# Fitting a Helical Minibinder to a PIN Domain Protein

How do you cover a patch of protein that is oily in the middle and charged around the edge? Nonpolar side chains benefit from leaving water, while charged groups pay to do so, and here they lie side by side. Our target is a bacterial nucleotide-binding protein containing a PIN domain, and its partner is a 91-residue minibinder. Every structure and binding effect we discuss is computed, and none has been measured.

Here is the target: MPVPASSPPTSMPAGGSGTRLASFPRPVSDAVVIDTNLVFSALVSRRARLRELLLTEPGLRLLCPRFLFVELFKHKERIVRATELPEEELLEFLNALLTRVEFVDEAAIPMGTWVEARRLCRETDENDIAFIALALHLKCRLWSGDEELKRGLLDKGFNAFYEA

And here is the starting binder: DEEEEEEIEKSLAEFREKALEIKERLGDDEDKMTESLRELIVEVLEQTENEELKERLGILVYDIFGPPAFVLYWRIRLRIERLRRRRRRRR

Predicted complex (target, then binder):
Amino acid sequence: MPVPASSPPTSMPAGGSGTRLASFPRPVSDAVVIDTNLVFSALVSRRARLRELLLTEPGLRLLCPRFLFVELFKHKERIVRATELPEEELLEFLNALLTRVEFVDEAAIPMGTWVEARRLCRETDENDIAFIALALHLKCRLWSGDEELKRGLLDKGFNAFYEA
Amino acid sequence: DEEEEEEIEKSLAEFREKALEIKERLGDDEDKMTESLRELIVEVLEQTENEELKERLGILVYDIFGPPAFVLYWRIRLRIERLRRRRRRRR
């Protein structure tokens, strides 16, 4: 993502030696919150593309609330039954993913942000609220594999999506 | 309730103390550390049916030892739950 030229001084005179022309590219560290649906899709799918994107996208920080652990434990047998990966590959990916993801303690999120996240979410929102609240709190995009959730969020005015 | 939360916190604190001792004493020997951690996890999981404790224990294992231990914990949870289902079917 290039830095837009928010022009401070008129620092572009021809032949000038403007000290305000910092033309060095700045690294753009883009942080995204990934949701439960995206993680589960990566764990069960035969196709490797999503797993490769999650593990290897350079410059992208992956964030989750700690609530993801609750969902993983709740559904562990379902994941094992549904996965098209050999067990060893599933566990290697899970290890790599958990190393790649930065887990944020959502207990620090202000109550008002939780209230807004609840308003944005649909009727099944208790499982989604923590991910939305984290995205709102950190002003990050949401990377979700749940098209119905994304449609509902758009209808309520949330549009900060990351699309790979 | 407050009494259940106190029991959970006590169990987590005891686990944390023992787990950190394992990490300090055996951290240079991954095989022995892993086996001692496995024994500790099994001991705790066999003594409880409390789902909230088991969830928080998994998070604590991740916090202390990182992702490979979380995967170990996942495997142990599956094994114990399968054995408990087999015992219930055999009455």

In the starting model, the binder's third and fourth helices lie across a mostly helical surface. The target offers nonpolar residues such as F69, F73, L91 and L98, bordered by R66, K76, E87 and E88. A script chooses the replacements. Each variant is built on the best design so far, the incumbent, and takes over only if it is predicted to do better.

## Along the third helix

We begin with E51Q. Computationally, the binder carrying it binds unfavorably compared with the incumbent. The replacement removes a negative charge, but neither glutamate nor glutamine keeps in touch with the target here. Elsewhere, some contacts appear and others vanish, including that of binder I59 with target F69. These shifts do not clearly explain the loss, and we keep the starting design.

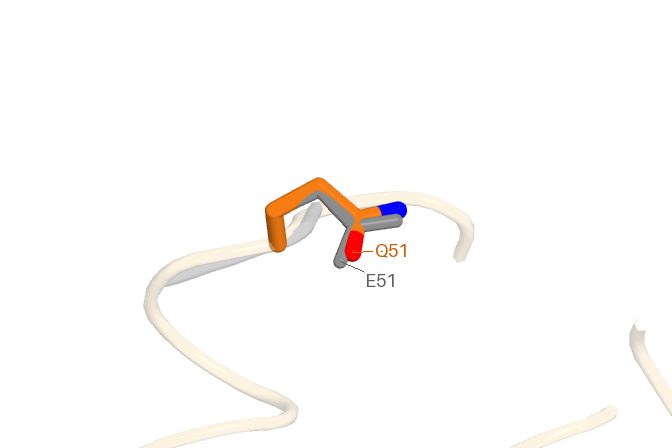
E51Q with the old binder laid onto the new pose, in the close-up colours of gray for the old side chain, orange for the new and blue for target residues, though none is near enough to draw here. These views use one predicted model apiece and draw its polar contacts as dashes; the description keeps to bonds found in a majority of the models.

With E55M, predicted binding comes out stronger than for the incumbent. The glutamate only grazes target V70 and F73, whereas methionine settles against both. A flexible, nonpolar chain presumably suits those neighbors better than a carboxylate that needs water. Farther away, binder L78 trades target E77 for V80, and binder R82 pairs with target E87. We carry E55M forward.

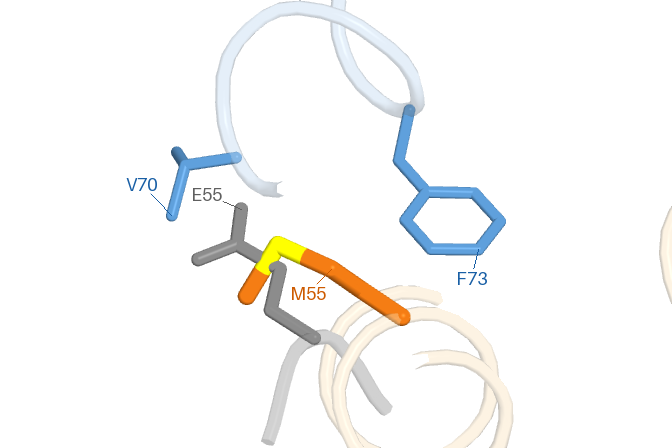
E55M beside target V70 and F73.

Introduced together, D63Y and R85H are a large predicted setback. Binder D63 forms a salt bridge with target R66; tyrosine lies against that arginine and hydrogen-bonds to it, but offers no opposite charge. Position 85, on the fourth helix, has no steady partner in either model. The missing charge pair is a plausible cause, although we cannot separate the two replacements.

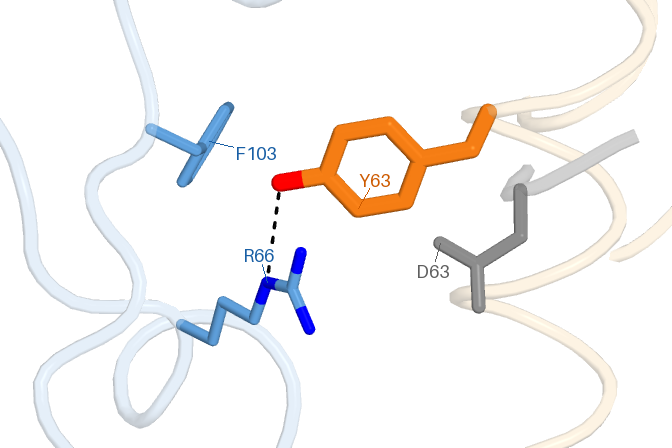
D63Y with target R66 and F103.

## The nonpolar center

The computed binding call for V71E is a heavy loss. On the fourth helix, the valine nestles among target L91, L94 and N95. Glutamate keeps L91 and makes a hydrogen bond to N95, but loses L94. That bond probably cannot repay the cost of bringing a charge in among leucines.

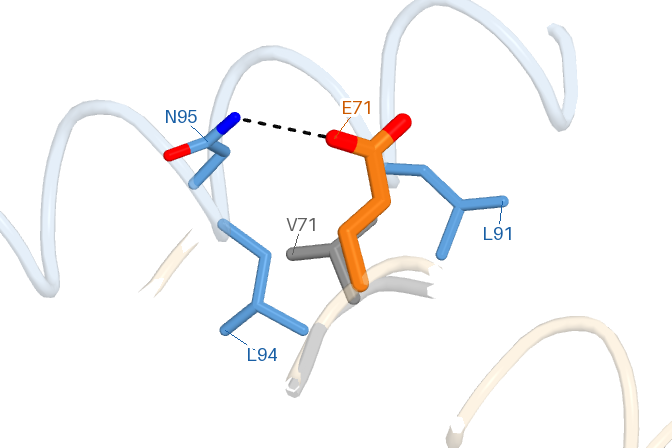
V71E among target L91, L94 and N95.

Once F70A is introduced, the modelled binder holds the target far more loosely. Binder F70, also on the fourth helix, rests its ring against target F69, F73 and L98. Alanine offers only a methyl group, which scarcely reaches F69 and L98. We can infer that the ring fills space that matters.

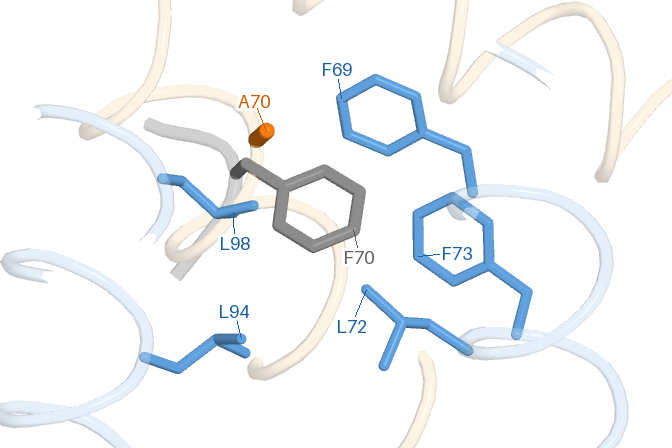
F70A facing target F69, L72, F73, L94 and L98.

The prediction for D63W with F70V places the variant far below the incumbent. No reliable bound arrangement emerges, so there are no new contacts to read. We have removed both the charge that pairs with target R66 and the ring that meets target F69, F73 and L98. Either replacement, or both, could be responsible.

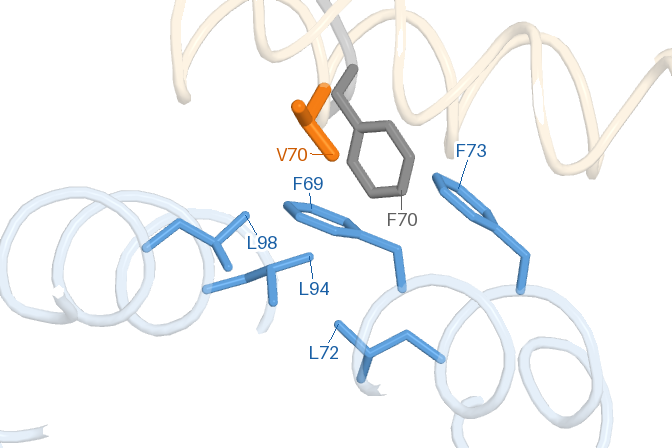
F70V with target F69, L72, F73, L94 and L98.

## Around the rim

Computationally, the binder carrying R75L binds favorably compared with the incumbent. This fourth-helix arginine leans on target L91 and forms a salt bridge with target E88. Leucine gives up the bridge and keeps L91. Meanwhile, binder W74 gains contact with target V80 and a hydrogen bond to the backbone of target L72, and binder R77 reaches target F73. Perhaps a nonpolar neighbor for L91 is worth more than a salt bridge that competes with water. R75L joins E55M in the incumbent.

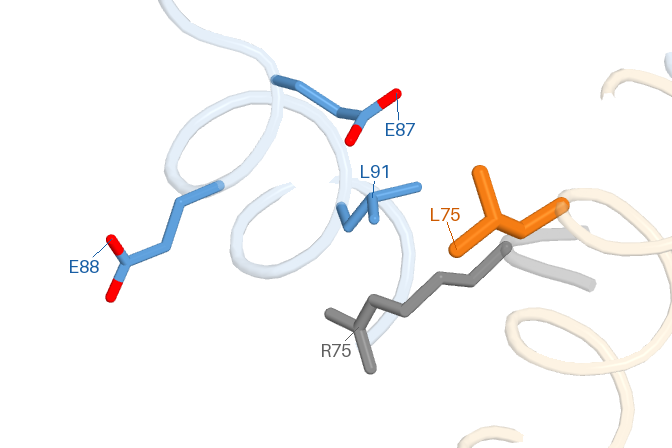
R75L near target E87, E88 and L91.

With Y62F, predicted binding comes out about equal to the incumbent's. Either ring extends from the third helix to target F69 and F103, which suggests that the hydroxyl adds little. Binder P68 also picks up contact with target N95, without evident benefit. We keep the tyrosine.

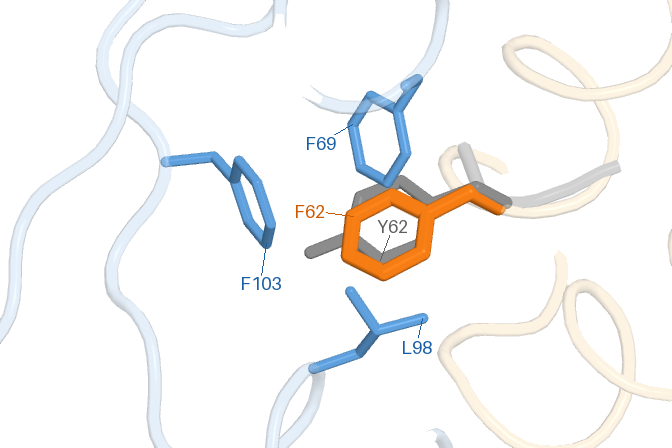
Y62F beside target F69, L98 and F103.

Introduced into this binder, the pair D63T and R79D is a major setback for modelled binding. Threonine, short and neutral, hardly meets target R66. At position 79, arginine pairs with target E87, whereas aspartate carries the same charge as that glutamate and finds no lasting partner. Two salt bridges disappear at once, so we cannot say how much each matters.

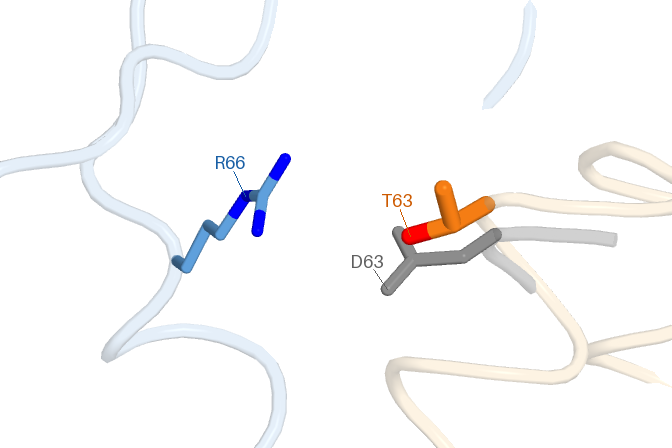
D63T next to target R66.

The computed call for E51Q, now on a binder carrying M55 and L75, is no change. Again, neither side chain steadily engages the target. The contacts do not tell us why the same replacement fares worse in the starting design. E51 stays.

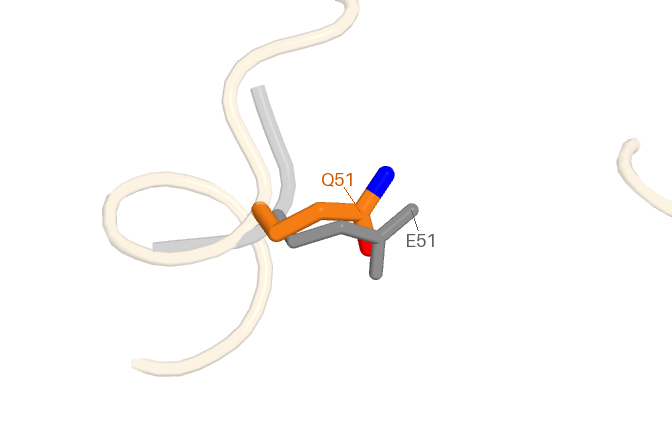
E51Q, with no target residue close enough to draw.

Once L75K is in place, the binder is expected to hold the target much more loosely. Lysine still reaches target L91, but neighboring binder W74 loses its backbone hydrogen bond to target L72 and its contacts with target F73 and I79. Leucine has now outperformed both arginine and lysine here. One reading is that a long, positively charged chain is costly beside L91 and unsettles the adjacent tryptophan.

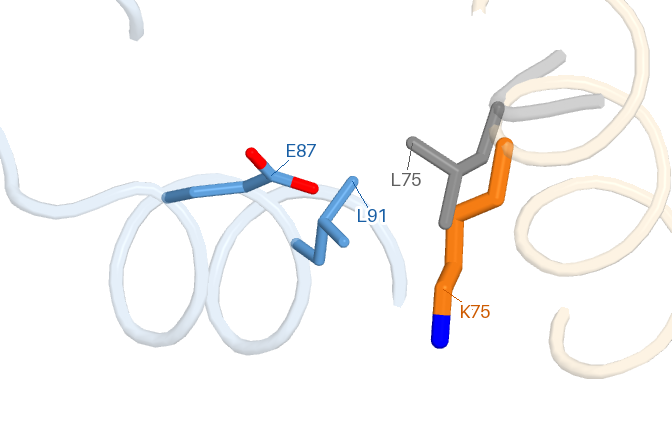
L75K with target E87 and L91.

The calculation places P68F below the incumbent. This proline, near the start of the fourth helix, only brushes target N95. With phenylalanine, the binder backbone hydrogen-bonds to N95, yet the ring finds nothing to rest on. The contacts do not account for the loss; proline's rigidity may help shape the start of the helix.

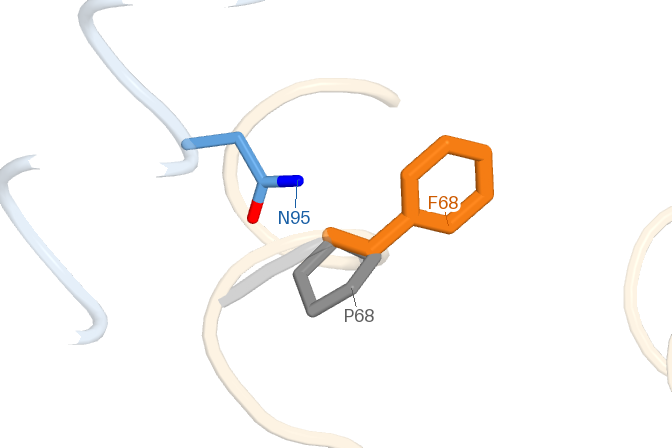
P68F beside target N95.

## The aromatic cluster and its edge

Computationally, the binder carrying F70V and W74E binds very unfavorably compared with the incumbent. Before the change, binder F70 meets target F69, L72, F73 and L98. Binder W74 spans target L72, F73, K76, I79, V80, L91 and L94, and hydrogen-bonds to the L72 backbone. With both rings gone, the binder cannot be placed with any certainty, and the pair does not tell us each replacement's share.

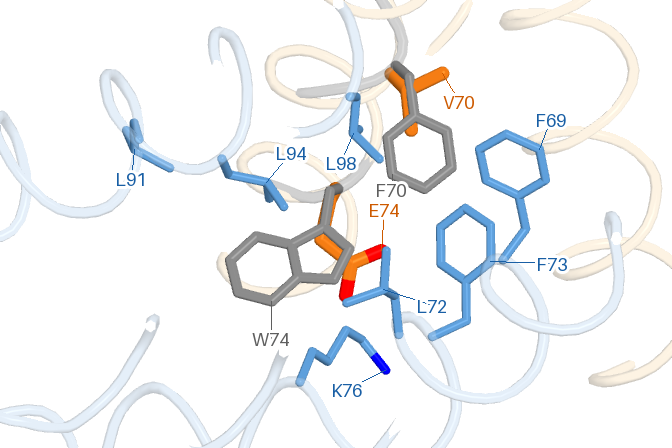
W74E and F70V, with the variant laid onto the earlier design's pose, among target F69, L72, F73, K76, L91, L94 and L98.

With W74Q alone, predicted binding comes out far weaker than for the incumbent. Again there is no trustworthy model of the complex, and this time a single position is responsible. Glutamine can donate a hydrogen bond, as tryptophan does, but has nothing like its broad nonpolar face. That face is probably what this part of the target needs.

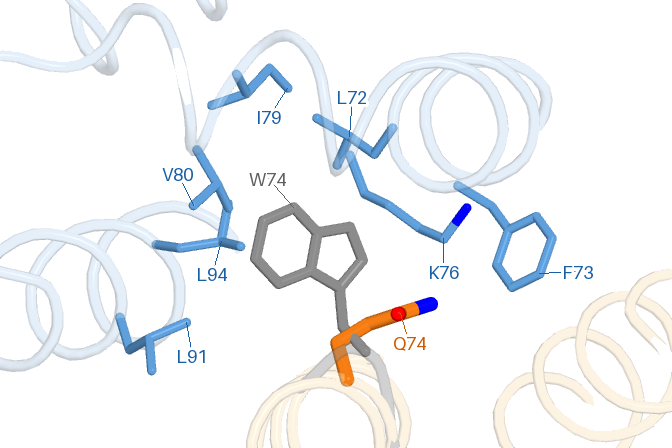
W74Q with target L72, F73, K76, I79, V80, L91 and L94.

Introduced together, E51Q and F70Y are a predicted setback. Tyrosine retains the phenylalanine's neighbors and adds a hydrogen bond to the backbone of target F69, but binder I59 loses touch with that same residue. Position 51 stays unengaged. Since E51Q alone is neutral on this incumbent, suspicion falls on the tyrosine, whose hydroxyl may disturb the local fit.

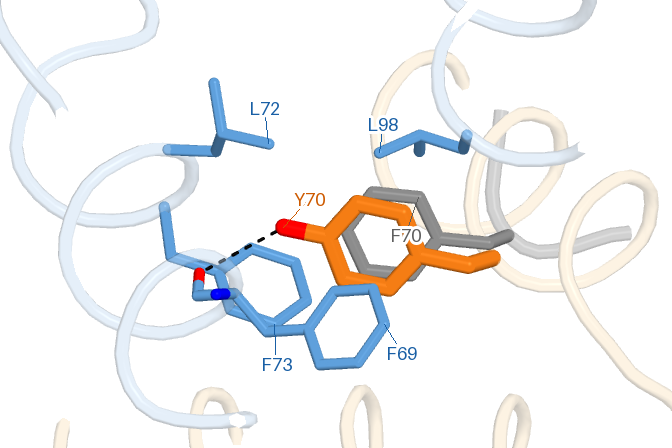
F70Y among target F69, L72, F73 and L98.

The computed binding call for F70Y with R77L is a gain. On the fourth helix, binder R77 lies against target F73 and K76, putting two positive charges close together. Leucine keeps both contacts without the repulsion. The tyrosine now meets only target F69 and L98. Target F73 exchanges binder Y73 and W74 for binder E51 and K54, and W74 loses its hydrogen bond to target L72.

Relief of the repulsion is an attractive explanation, given how F70Y fares in the previous variant. But R77L is not tested alone, so the gain belongs to the pair, and we carry both forward.

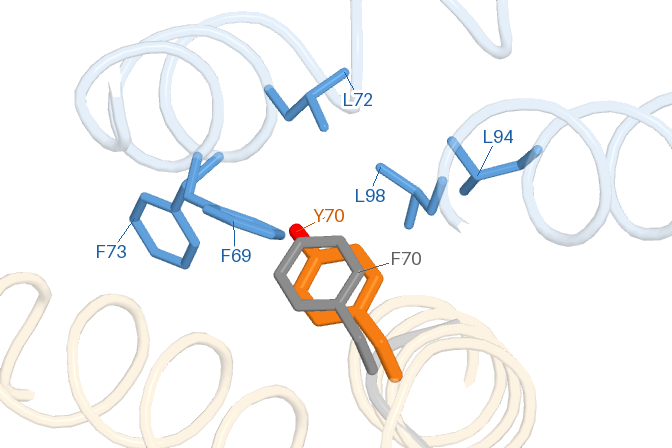
F70Y facing target F69, L72, F73, L94 and L98.

Once E51Q is added to this new incumbent, the binder is predicted to hold the target about as before. Position 51 now touches target F73, and glutamine does so just as glutamate does. The contact seems indifferent to the charge, and we retain E51.

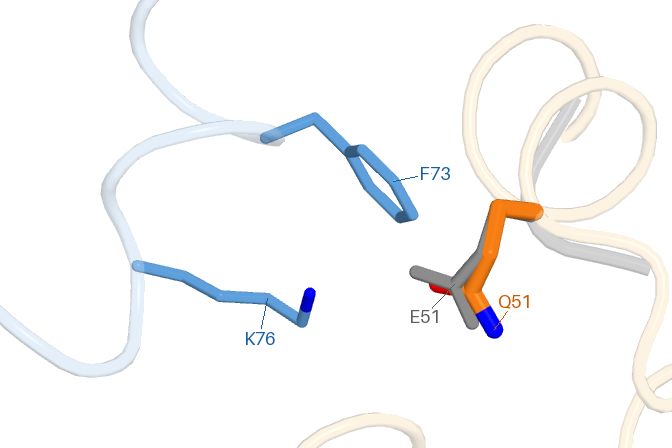
E51Q near target F73 and K76.

The prediction places E51I about level with the incumbent. Isoleucine also rests against target F73, yet its nonpolar character brings no clear reward. This position may be too peripheral to bury much surface, and the incumbent stands.

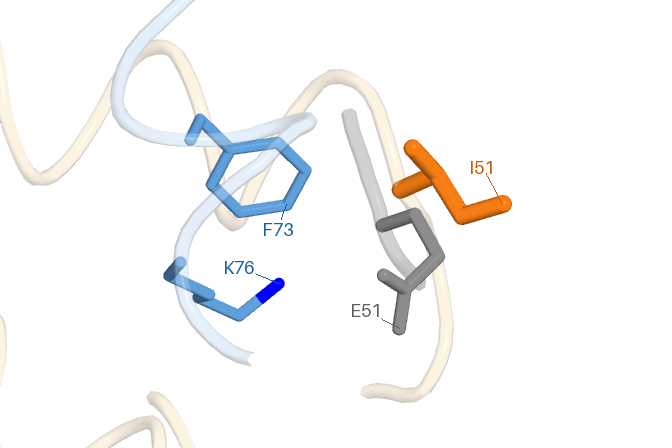
E51I near target F73 and K76.

## The interface as a whole

The best design carries E55M, F70Y, R75L and R77L. It is predicted to bind far better than the starting design, and its interface is modelled with confidence.

Here is its sequence: DEEEEEEIEKSLAEFREKALEIKERLGDDEDKMTESLRELIVEVLEQTENEELKMRLGILVYDIFGPPAYVLYWLILLRIERLRRRRRRRR

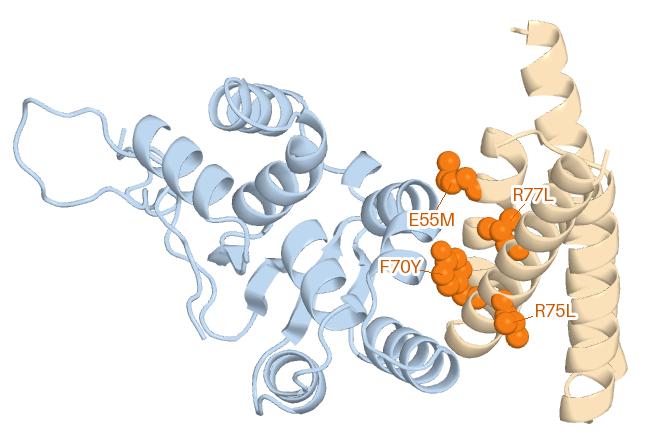
The whole final complex, with the target pale blue, the binder pale orange and the side chains that differ from the start as orange spheres.

So what does this target want? The predictions favor a nonpolar face on the binder's fourth helix, built around tryptophan at 74, an aromatic ring at 70 and valine at 71. Tyrosine at 70 is supported only together with leucine at 77, an uncharged neighbor for target K76. Leucine is also preferred at 75, against target L91.

On the third helix, they favor methionine at 55 against target V70 and F73, and accept either tyrosine or phenylalanine at 62. Aspartate at 63, opposite target R66, appears worth keeping, although every variant that removes it also changes something else. Position 51 offers no gain with the residues tried.

The predictions argue against shrinking the rings at 70 and 74, placing glutamate at 71 or a positive charge at 75, and exchanging proline 68 for a bulky ring. Overall, they favor covering the target's oily center with well-fitting nonpolar side chains and reserving charges for the rim, where they can meet an opposite charge and stay near water.